# A minibinder against a DUF2505 domain-containing protein

The starting design was an 81-residue minibinder that rested its third and fourth helices against a DUF2505 domain-containing protein from Nocardioidaceae. Every structure and outcome described here was computed, and none has been tested in the laboratory.

Target sequence, possibly a single domain of the protein: MTTTLQHELVYDARMGEVSAMLADPGFRERVADAQGALRRRVTIGGAPREVRIDRVQSTVGVPSFAKRIVSGDLTVHQNEVWSSDTVAVVDITVPGGLATLRGNISLSESDGRTIESVRLNIKVPVPLVGAKLEEYVEQLMLKAFDLEQAVGAAYLSR

Starting design: SRRRRLIEAVLARVDANPADAPALLEQGARDARRELGLRTPASRGLARALDLYGAYFRRRGEPPTPSYLRILRVVLEEYAD

In silico complex, binder last:
Amino acid sequence: MTTTLQHELVYDARMGEVSAMLADPGFRERVADAQGALRRRVTIGGAPREVRIDRVQSTVGVPSFAKRIVSGDLTVHQNEVWSSDTVAVVDITVPGGLATLRGNISLSESDGRTIESVRLNIKVPVPLVGAKLEEYVEQLMLKAFDLEQAVGAAYLSR
Amino acid sequence: SRRRRLIEAVLARVDANPADAPALLEQGARDARRELGLRTPASRGLARALDLYGAYFRRRGEPPTPSYLRILRVVLEEYAD
């Protein structure tokens, strides 16, 4: 059993501008920083375009139950393969395979705005507590997307 | 308590020999049933948890990482009292 996250980020900008933003390593670095990364490395390139984001994530603010499981900083690996400027497959993993998030990103336009739709399947397949941990990961990801949207809004208004 | 002592003994064995975790947890489940019985929900729960994690690590085919060992401890300690 997995937990499915569906979320939309909305930008007051054209789809080409949002697509270019997502391909800008500087933007990805600012997002990681806003999301609490202590260190991060962003690599973007290739055909199809691959976005790789490797980060060391602060665990400040993690709920108390999860703190008993996570006793230090987390290394997080994020990989996106963009089959076009508007569609990507996403993989996010934590070392040891404890948690994996897999899904897609798509961009669309509506009423002069760009909608970034994210669908992620969250899997923490450990017995007895996996579903509770998946719920925590979902909540962390929703907060992360809210921060990304704020950074993106600022980026696009420049 | 007897449950707590059994829990710590199993965790110590797994920490020392992570590659043997499936067998050590399965033995721990047998030891729990033999030594504690199945009279209380806590003893039943402990034996079940040890079996579940033994089977889980056997299916994975890899030694548990420190993160998995922390999860195992959190789960097993719910039955200590």
């Amino acid at each position: 059993m997995t937990t499915t996250l569906q979320h939309e980020l909305v930008y007051d900008a054209r789809m080409g501008e949002v697509s270019a933003m997502l391909a800008d390593p500087g933007f990805r670095e600012r997002v990681a920083d806003a999301q609490g990364a202590l260190r991060r490395r962003v690599t973007i390139g290739g055909a199809p375009r691959e976005v790789r984001i490797d980060r060391v994530q602060s665990t400040v603010g993690v709920p108390s139950f999860a703190k008993r499981i996570v006793s230090g900083d987390l290394t997080v690996h994020q990989n996106e393969v963009w089959s076009s400027d508007t569609v990507a497959v996403v993989d996010i993993t934590v070392p040891g395979g404890l948690a994996t998030l897999r899904g897609n990103i798509s961009l669309s336009e509506s009423d002069g705005r760009t909608i970034e739709s994210v669908r992620l399947n969250i899997k923490v397949p450990v017995p007895l507590v996996g579903a509770k941990l998946e719920e925590y990961v979902e909540q962390l990801m929703l907060k992360a997307f809210d921060l990304e949207q704020a950074v993106g809004a600022a980026y696009l208004s420049r | 308590s007897r449950r707590r002592r059994l829990i710590e003994a199993v965790l110590a064995r797994v920490d020392a020999n992570p590659a043997d975790a499936p067998a050590l947890l399965e033995q721990g489940a047998r030891d729990a049933r033999r030594e504690l019985g199945l009279r209380t929900p806590a003893s039943r729960g402990l034996a079940r948890a040890l079996d579940l994690y033994g089977a889980y690590f056997r299916r994975r085919g890899e030694p548990p990482t420190p993160s998995y060992l922390r999860i195992l401890r959190v789960v097993l300690e719910e039955y200590a009292d």

Helix 3 of the binder lay along a largely nonpolar target loop, P125 to V129. Binder L52 met target L128, while binder Y53 rested on target P127 and hydrogen-bonded to its backbone. Binder Y56 covered target P125, V126 and P127, and binder R60 reached another loop to bond with the backbone of target G96.

On helix 4, binder Y68 lay against target L98 and V126, and binder I71 sat among target I69, L98 and V126. Binder R70 made hydrogen bonds to target S71 and the backbone of target I69. Farther along, binder V74 met target R68, and binder V75 met target V129.

Each design was made from, and compared with, the best one so far, called the reference. Residues belong to the binder unless marked as the target's.

## Helices 3 and 4 along the target loop

With Y53->M, predicted affinity fell sharply. The tyrosine had both covered target P127 and bonded to its backbone, and the model could not place the methionine variant reliably. Methionine is hydrophobic but has neither a flat ring nor a hydroxyl, which suggests that nonpolar bulk alone was insufficient here.

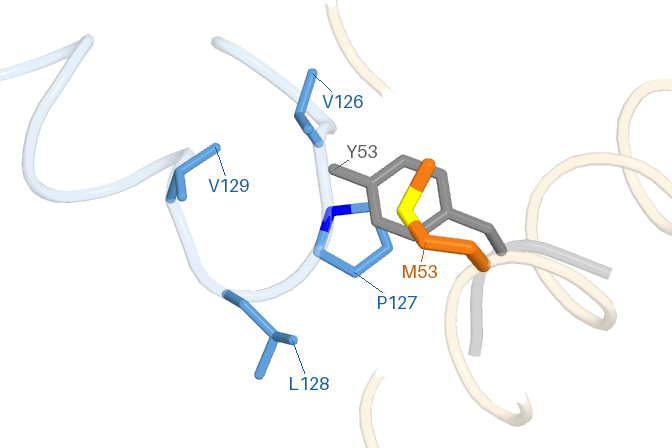
Y53->M beside target V126, P127, L128 and V129, with the old side chain in gray, the new one in orange and target residues in blue. Dashes in these pictures mark polar contacts in a single prediction; the description keeps to bonds found in a majority of the models.

The design L52->A/I71->N was far less likely to bind, by the model, and had no dependable binding geometry. Alanine shortened the side chain that had reached target L128, and asparagine put a polar amide where isoleucine had met target I69, L98 and V126. Either change could have undermined the hydrophobic packing.

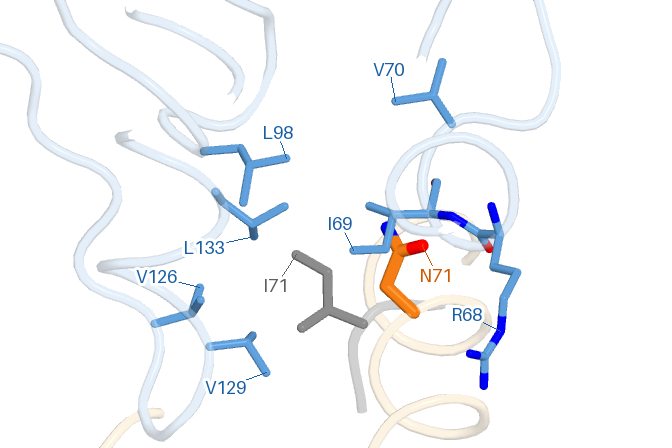
I71->N, overlaid on the earlier design's pose, near target I69, L98, V126 and their neighbours.

Y56->V/V74->D was predicted to be severely damaging, and the binder's placement was again uncertain. Valine probably could not span target P125 to P127 as the tyrosine ring had. Aspartate might in principle pair with target R68, but it is a poor helix former and gave up a nonpolar contact. The two effects were not separated.

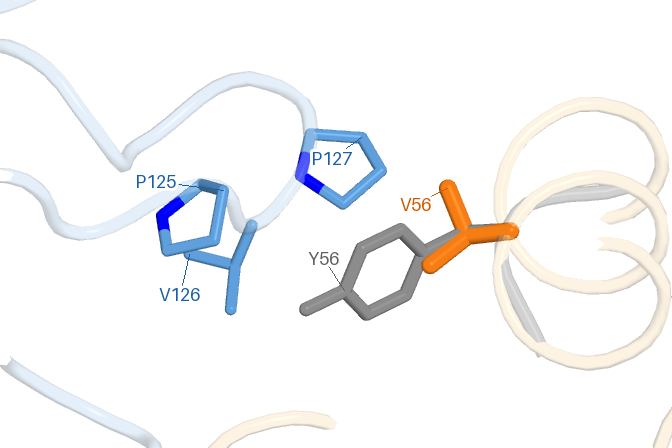
Y56->V, superimposed on the earlier design's pose, with target P125, V126 and P127.

Y68->V/V74->M scored above the starting design and became the reference. V68 only grazed target L98, where tyrosine had lain against target L98 and V126. The longer M74 kept the contact with target R68 and extended to target F65, and L52 also gained target P127. A flexible, sulfur-containing side chain suits an aromatic neighbour, although the improvement could be assigned only to the pair.

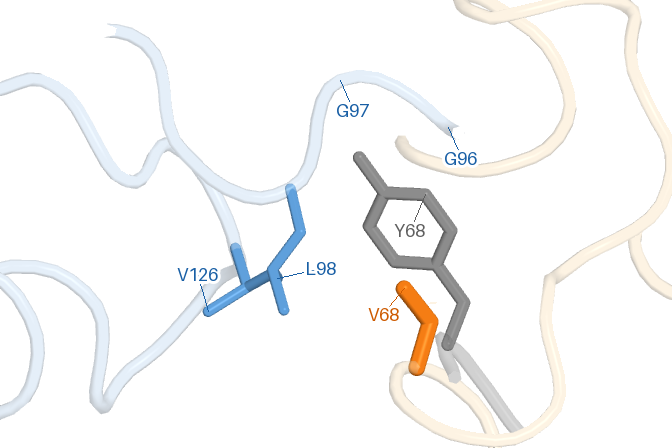
Y68->V with target G96, G97, L98 and V126.

Predicted affinity dropped steeply with Y53->A/I71->L, for which no trustworthy complex emerged. Alanine removed the ring and hydroxyl that had faced target P127, and leucine changed the branching of the side chain among target I69, L98 and V126. Given the result with Y53->M, losing the tyrosine may have been enough, so the tolerance for leucine at 71 remained unknown.

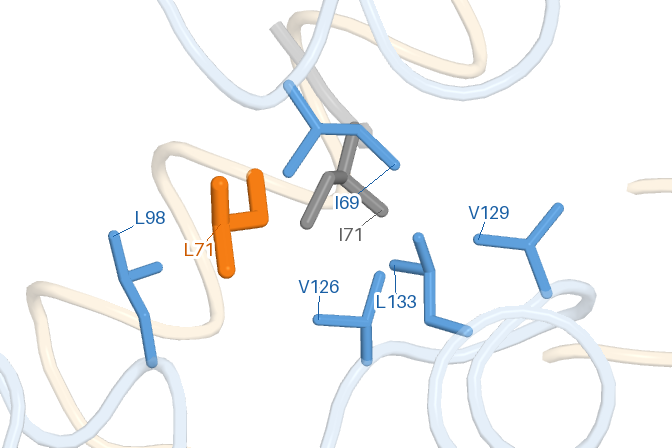
I71->L among target I69, L98, V126, V129 and L133.

## The edges at target G96 and I69

R60->K was predicted to be tolerated, with about the same standing as the reference, and was not carried forward. Lysine kept the positive charge but lost the hydrogen bond to the backbone of target G96 and found no lasting contact instead. That bond therefore appeared to contribute little.

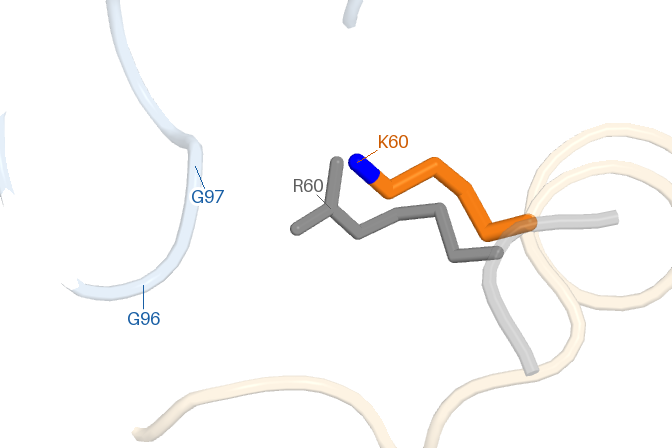
R60->K near target G96 and G97.

S67->E/M74->V scored level with the reference, which was retained. Serine had bonded to the backbone of target I69, whereas glutamate only brushed target I69 and L98. The return to valine at 74 preserved the contact with target R68 but lost target F65. Unless the substitutions offset each other, neither the serine bond nor the methionine's reach was essential, a further reason not to credit M74 alone for the earlier gain.

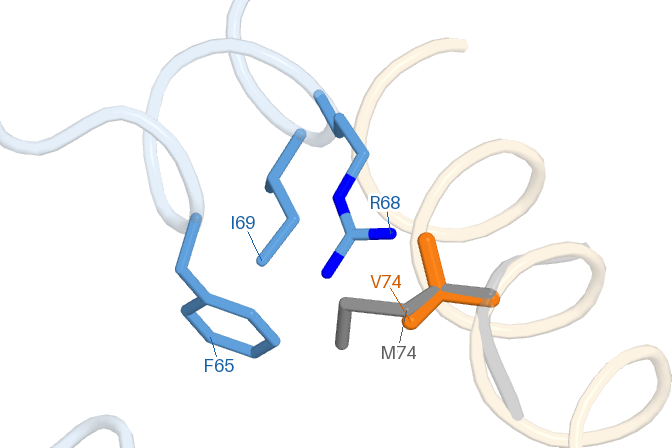
M74->V with target F65, R68 and I69.

With E62->R/V68->E, predicted affinity rose, and both substitutions entered the reference. E62, in the loop between helices 3 and 4, had made no stable contact, but arginine lay against target G96 and bonded to its backbone. Glutamate at 68 gave up the faint contact with target L98, and R70 lost its bond to the backbone of target I69. Arginine is a long hydrogen-bond donor well suited to the accessible backbone of a glycine, making it a plausible source of the gain, though it was not tested alone.

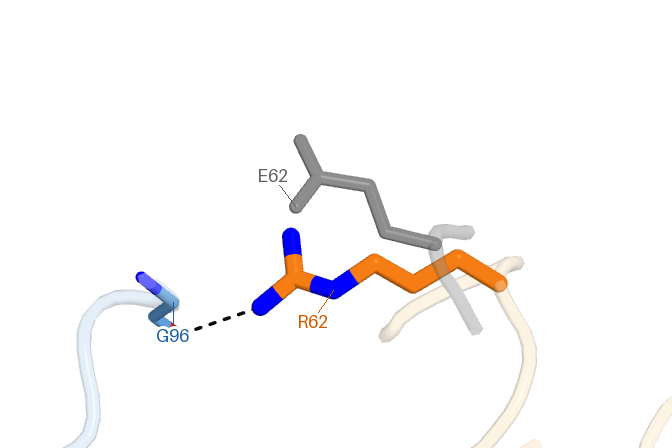
E62->R beside target G96.

## Around target L128 and the rim of the site

L52->V/E77->P scored far below this reference. Valine still touched target P127 but no longer reached target L128, and proline abolished a salt bridge between E77 and target R68. Y53 gained contacts with target V126 and L128, while I71 lost target L98. Beyond these changes, proline may have disturbed helix 4, since it cannot donate a backbone hydrogen bond.

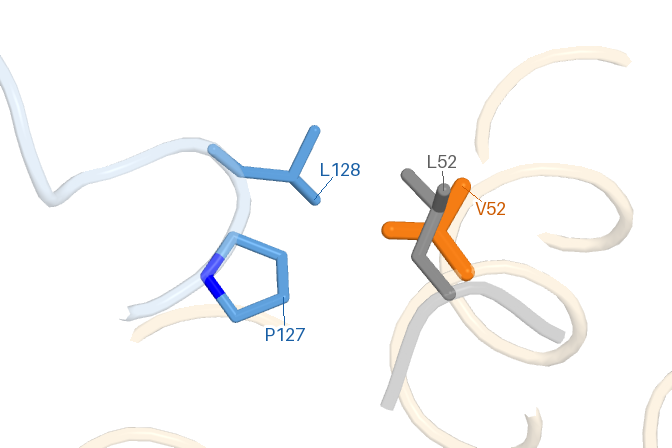
L52->V against target P127 and L128.

The model judged A49->V/L52->Y much less likely to bind and gave it no reliable placement. A49 had been at the limit of contact with target L128, and L52 had fitted against target P127 and L128. Both substitutions added bulk to the same face of helix 3, so crowding of the target loop was a possible cause.

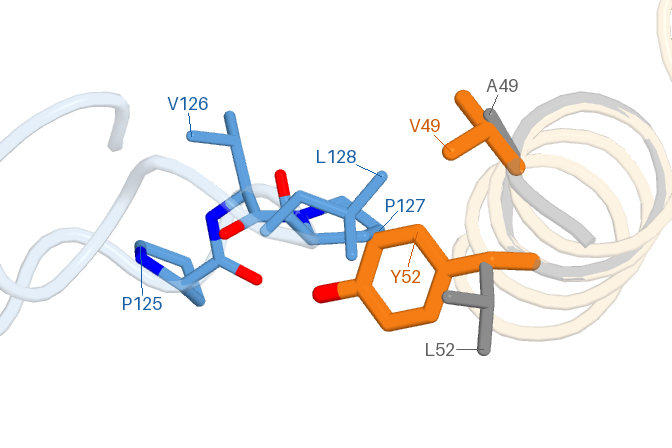
A49->V/L52->Y, laid over the earlier design's pose, with target P125 to L128.

T65->S left predicted affinity essentially unchanged and was not kept. Neither threonine nor serine at this loop position made a persistent contact with the target, consistent with the small effect of removing a methyl group.

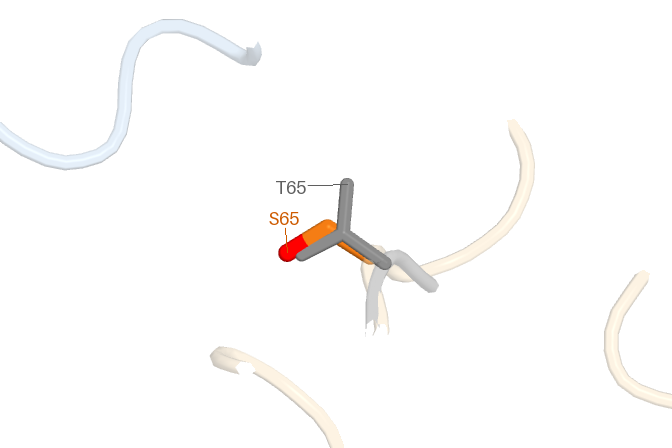
T65->S, with no target residue near enough to be drawn.

R70->L scored about the same as the reference, which stayed in place. Arginine had rested against target R68, I69 and S71, and leucine preserved those contacts while adding target V70. The position seemed to need no positive charge, and the extra contact brought no evident benefit.

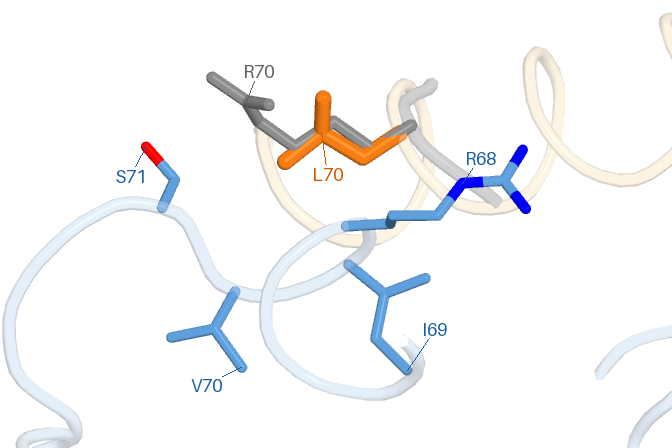
R70->L alongside target R68, I69, V70 and S71.

L52->Y on its own caused a large decrease in predicted affinity. Leucine's fit against target P127 and L128 gave way to a complex that the model could not settle. Tyrosine was thus damaging even without A49->V, probably because its long, rigid ring and polar tip did not fit where leucine had.

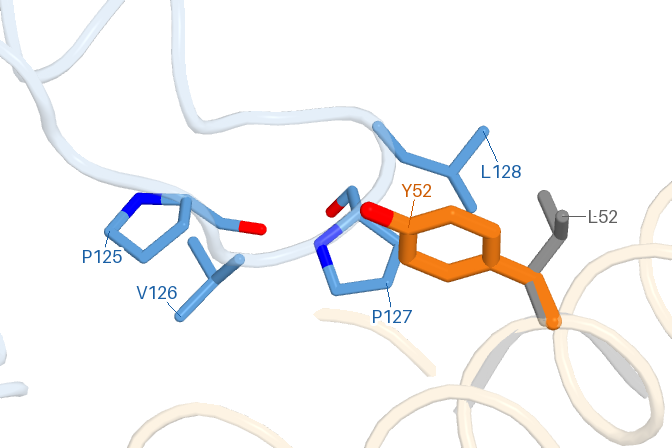
L52->Y, placed on the earlier design's pose, near target P125, V126, P127 and L128.

Predicted affinity decreased with R48->P/R60->S. The design lost a marginal contact between R48 and target L128, along with the bond from R60 to the backbone of target G96. Because R60->K had shed that bond without penalty, a proline within helix 3 was the likelier cause. Serine also removed the charge and length that lysine had preserved, however, so it could not be excluded.

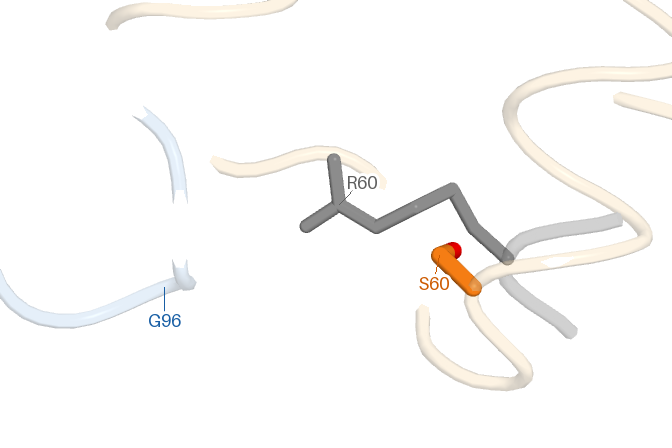
R60->S near target G96.

Y79->F was predicted to be neutral, and the reference stood. The tyrosine, near the end of helix 4, had only skimmed target L128, and phenylalanine made no consistent contact. The hydroxyl at this peripheral position appeared dispensable.

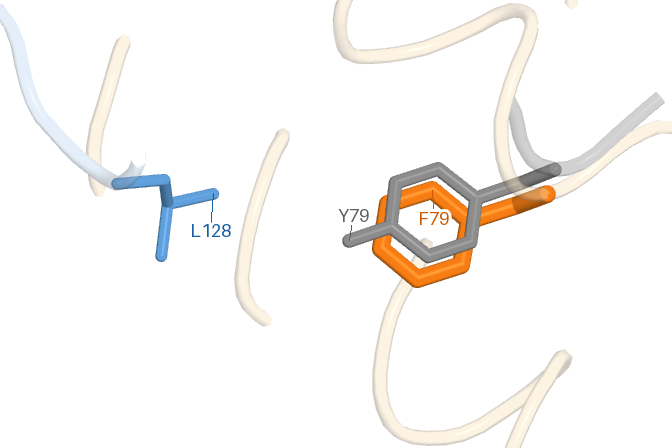
Y79->F with target L128.

## The patch around target L98

I71->Y was predicted to be highly damaging. In the reference, isoleucine nestled among target I69, L98, V126 and L133, whereas the tyrosine variant had no well-defined bound position. This nonpolar hollow probably lacked room for the ring, or a partner for its hydroxyl.

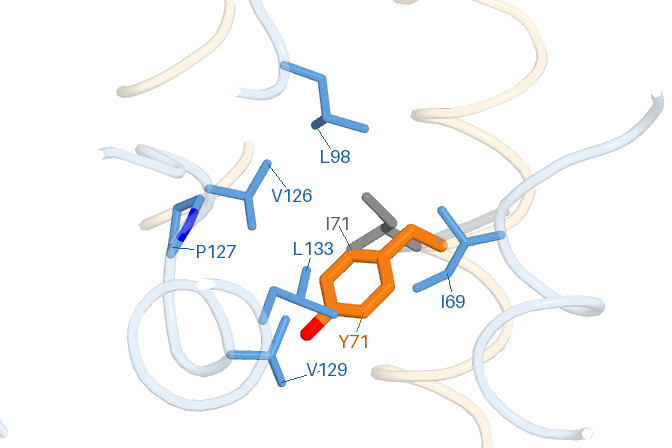
I71->Y, overlaid on the earlier design's pose, among target residues including I69, L98, V126 and L133.

S67->I increased predicted affinity and was carried into the reference. The serine's hydrogen bond to the backbone of target I69 was exchanged for nonpolar contact with target L98, and R70 no longer lay against target S71. Since the design with glutamate at 67 had brought no gain, albeit alongside another substitution, covering the target leucine with a hydrophobic side chain was a reasonable explanation.

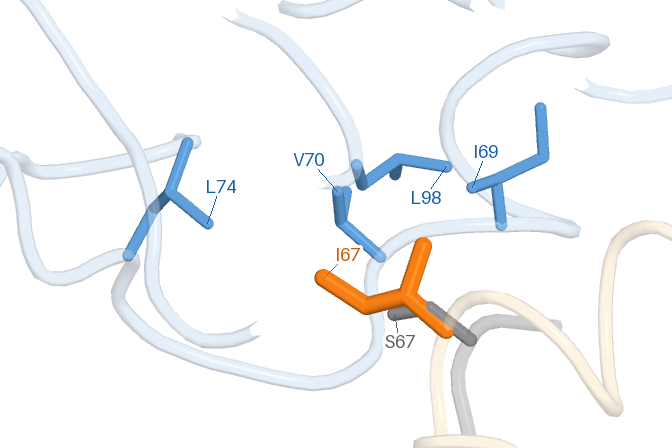
S67->I with target I69, V70, L74 and L98.

I71->Y/E77->W scored far below the updated reference and could not be positioned with confidence. Tyrosine again replaced the isoleucine that met target I69, L98 and V126, and tryptophan removed the charge that paired with target R68. I71->Y had been highly damaging alone, so this design revealed little about the value of the salt bridge.

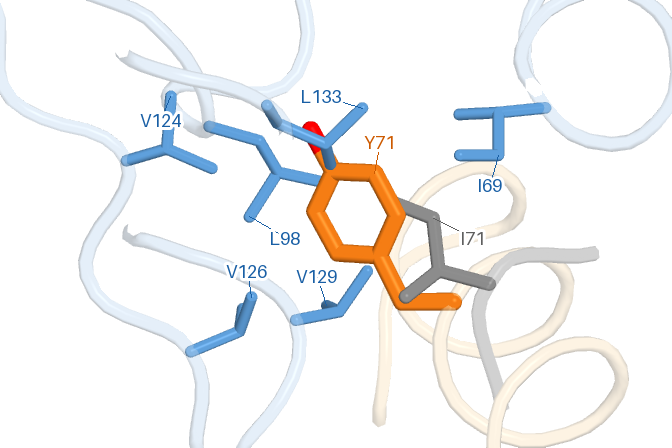
I71->Y surrounded by target I69, L98, V124, V126, V129 and L133.

With R62->E/E68->Y, which restored the starting residues at both positions, predicted affinity fell. Tyrosine lay against target L98 and V126 and bonded to the backbones of target G96 and L98, where glutamate had scarcely reached target L98. Meanwhile, position 62 lost both its packing and its hydrogen bond at target G96. The result fitted a useful role for R62, but the contacts alone did not explain why the well-connected tyrosine failed to compensate.

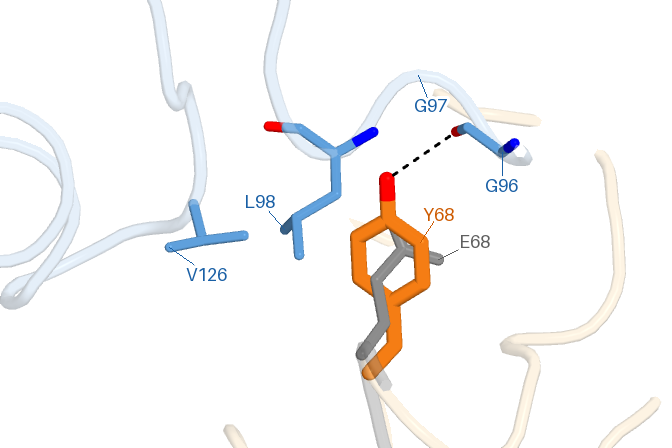
E68->Y beside target G96, G97, L98 and V126.

## The interface as a whole

The best design carried E62->R/S67->I/Y68->E/V74->M relative to the start. It scored far above the starting design, and its interface was predicted with confidence. In that complex, M74 lay against target R68 and I69.

Final design: SRRRRLIEAVLARVDANPADAPALLEQGARDARRELGLRTPASRGLARALDLYGAYFRRRGRPPTPIELRILRMVLEEYAD

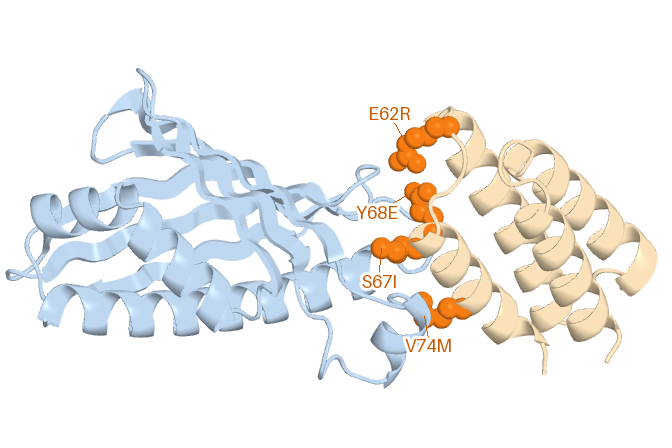
The whole final complex, with the target in pale blue, the binder in pale orange and the side chains that differ from the start as orange spheres.

The predictions favored a closely fitted hydrophobic centre on the target's P125 to V129 loop and the neighbouring target I69 and L98. Single substitutions gave the clearest support to leucine at 52, tyrosine with its backbone hydrogen bond at 53, and a compact aliphatic residue such as isoleucine at 71. Y56 also covered the loop, although it was changed only in a pair, and V75 met target V129 but was never varied.

Around this centre, the model favored a hydrophobic side chain at 67 against target L98. Paired substitutions gave less direct support to arginine at 62 for the backbone of target G96, and to glutamate at 77 opposite target R68. Methionine and valine both served at 74, and position 68 did not need extensive contact. Lysine at 60, serine at 65, leucine at 70 and phenylalanine at 79 were tolerated.

The predictions argued most clearly against tyrosine at 52 or 71 and against removing the ring at 53. With less certainty, they also disfavored smaller side chains at 52 or 56, a polar residue at 71, aspartate at 74, and proline within either binding helix.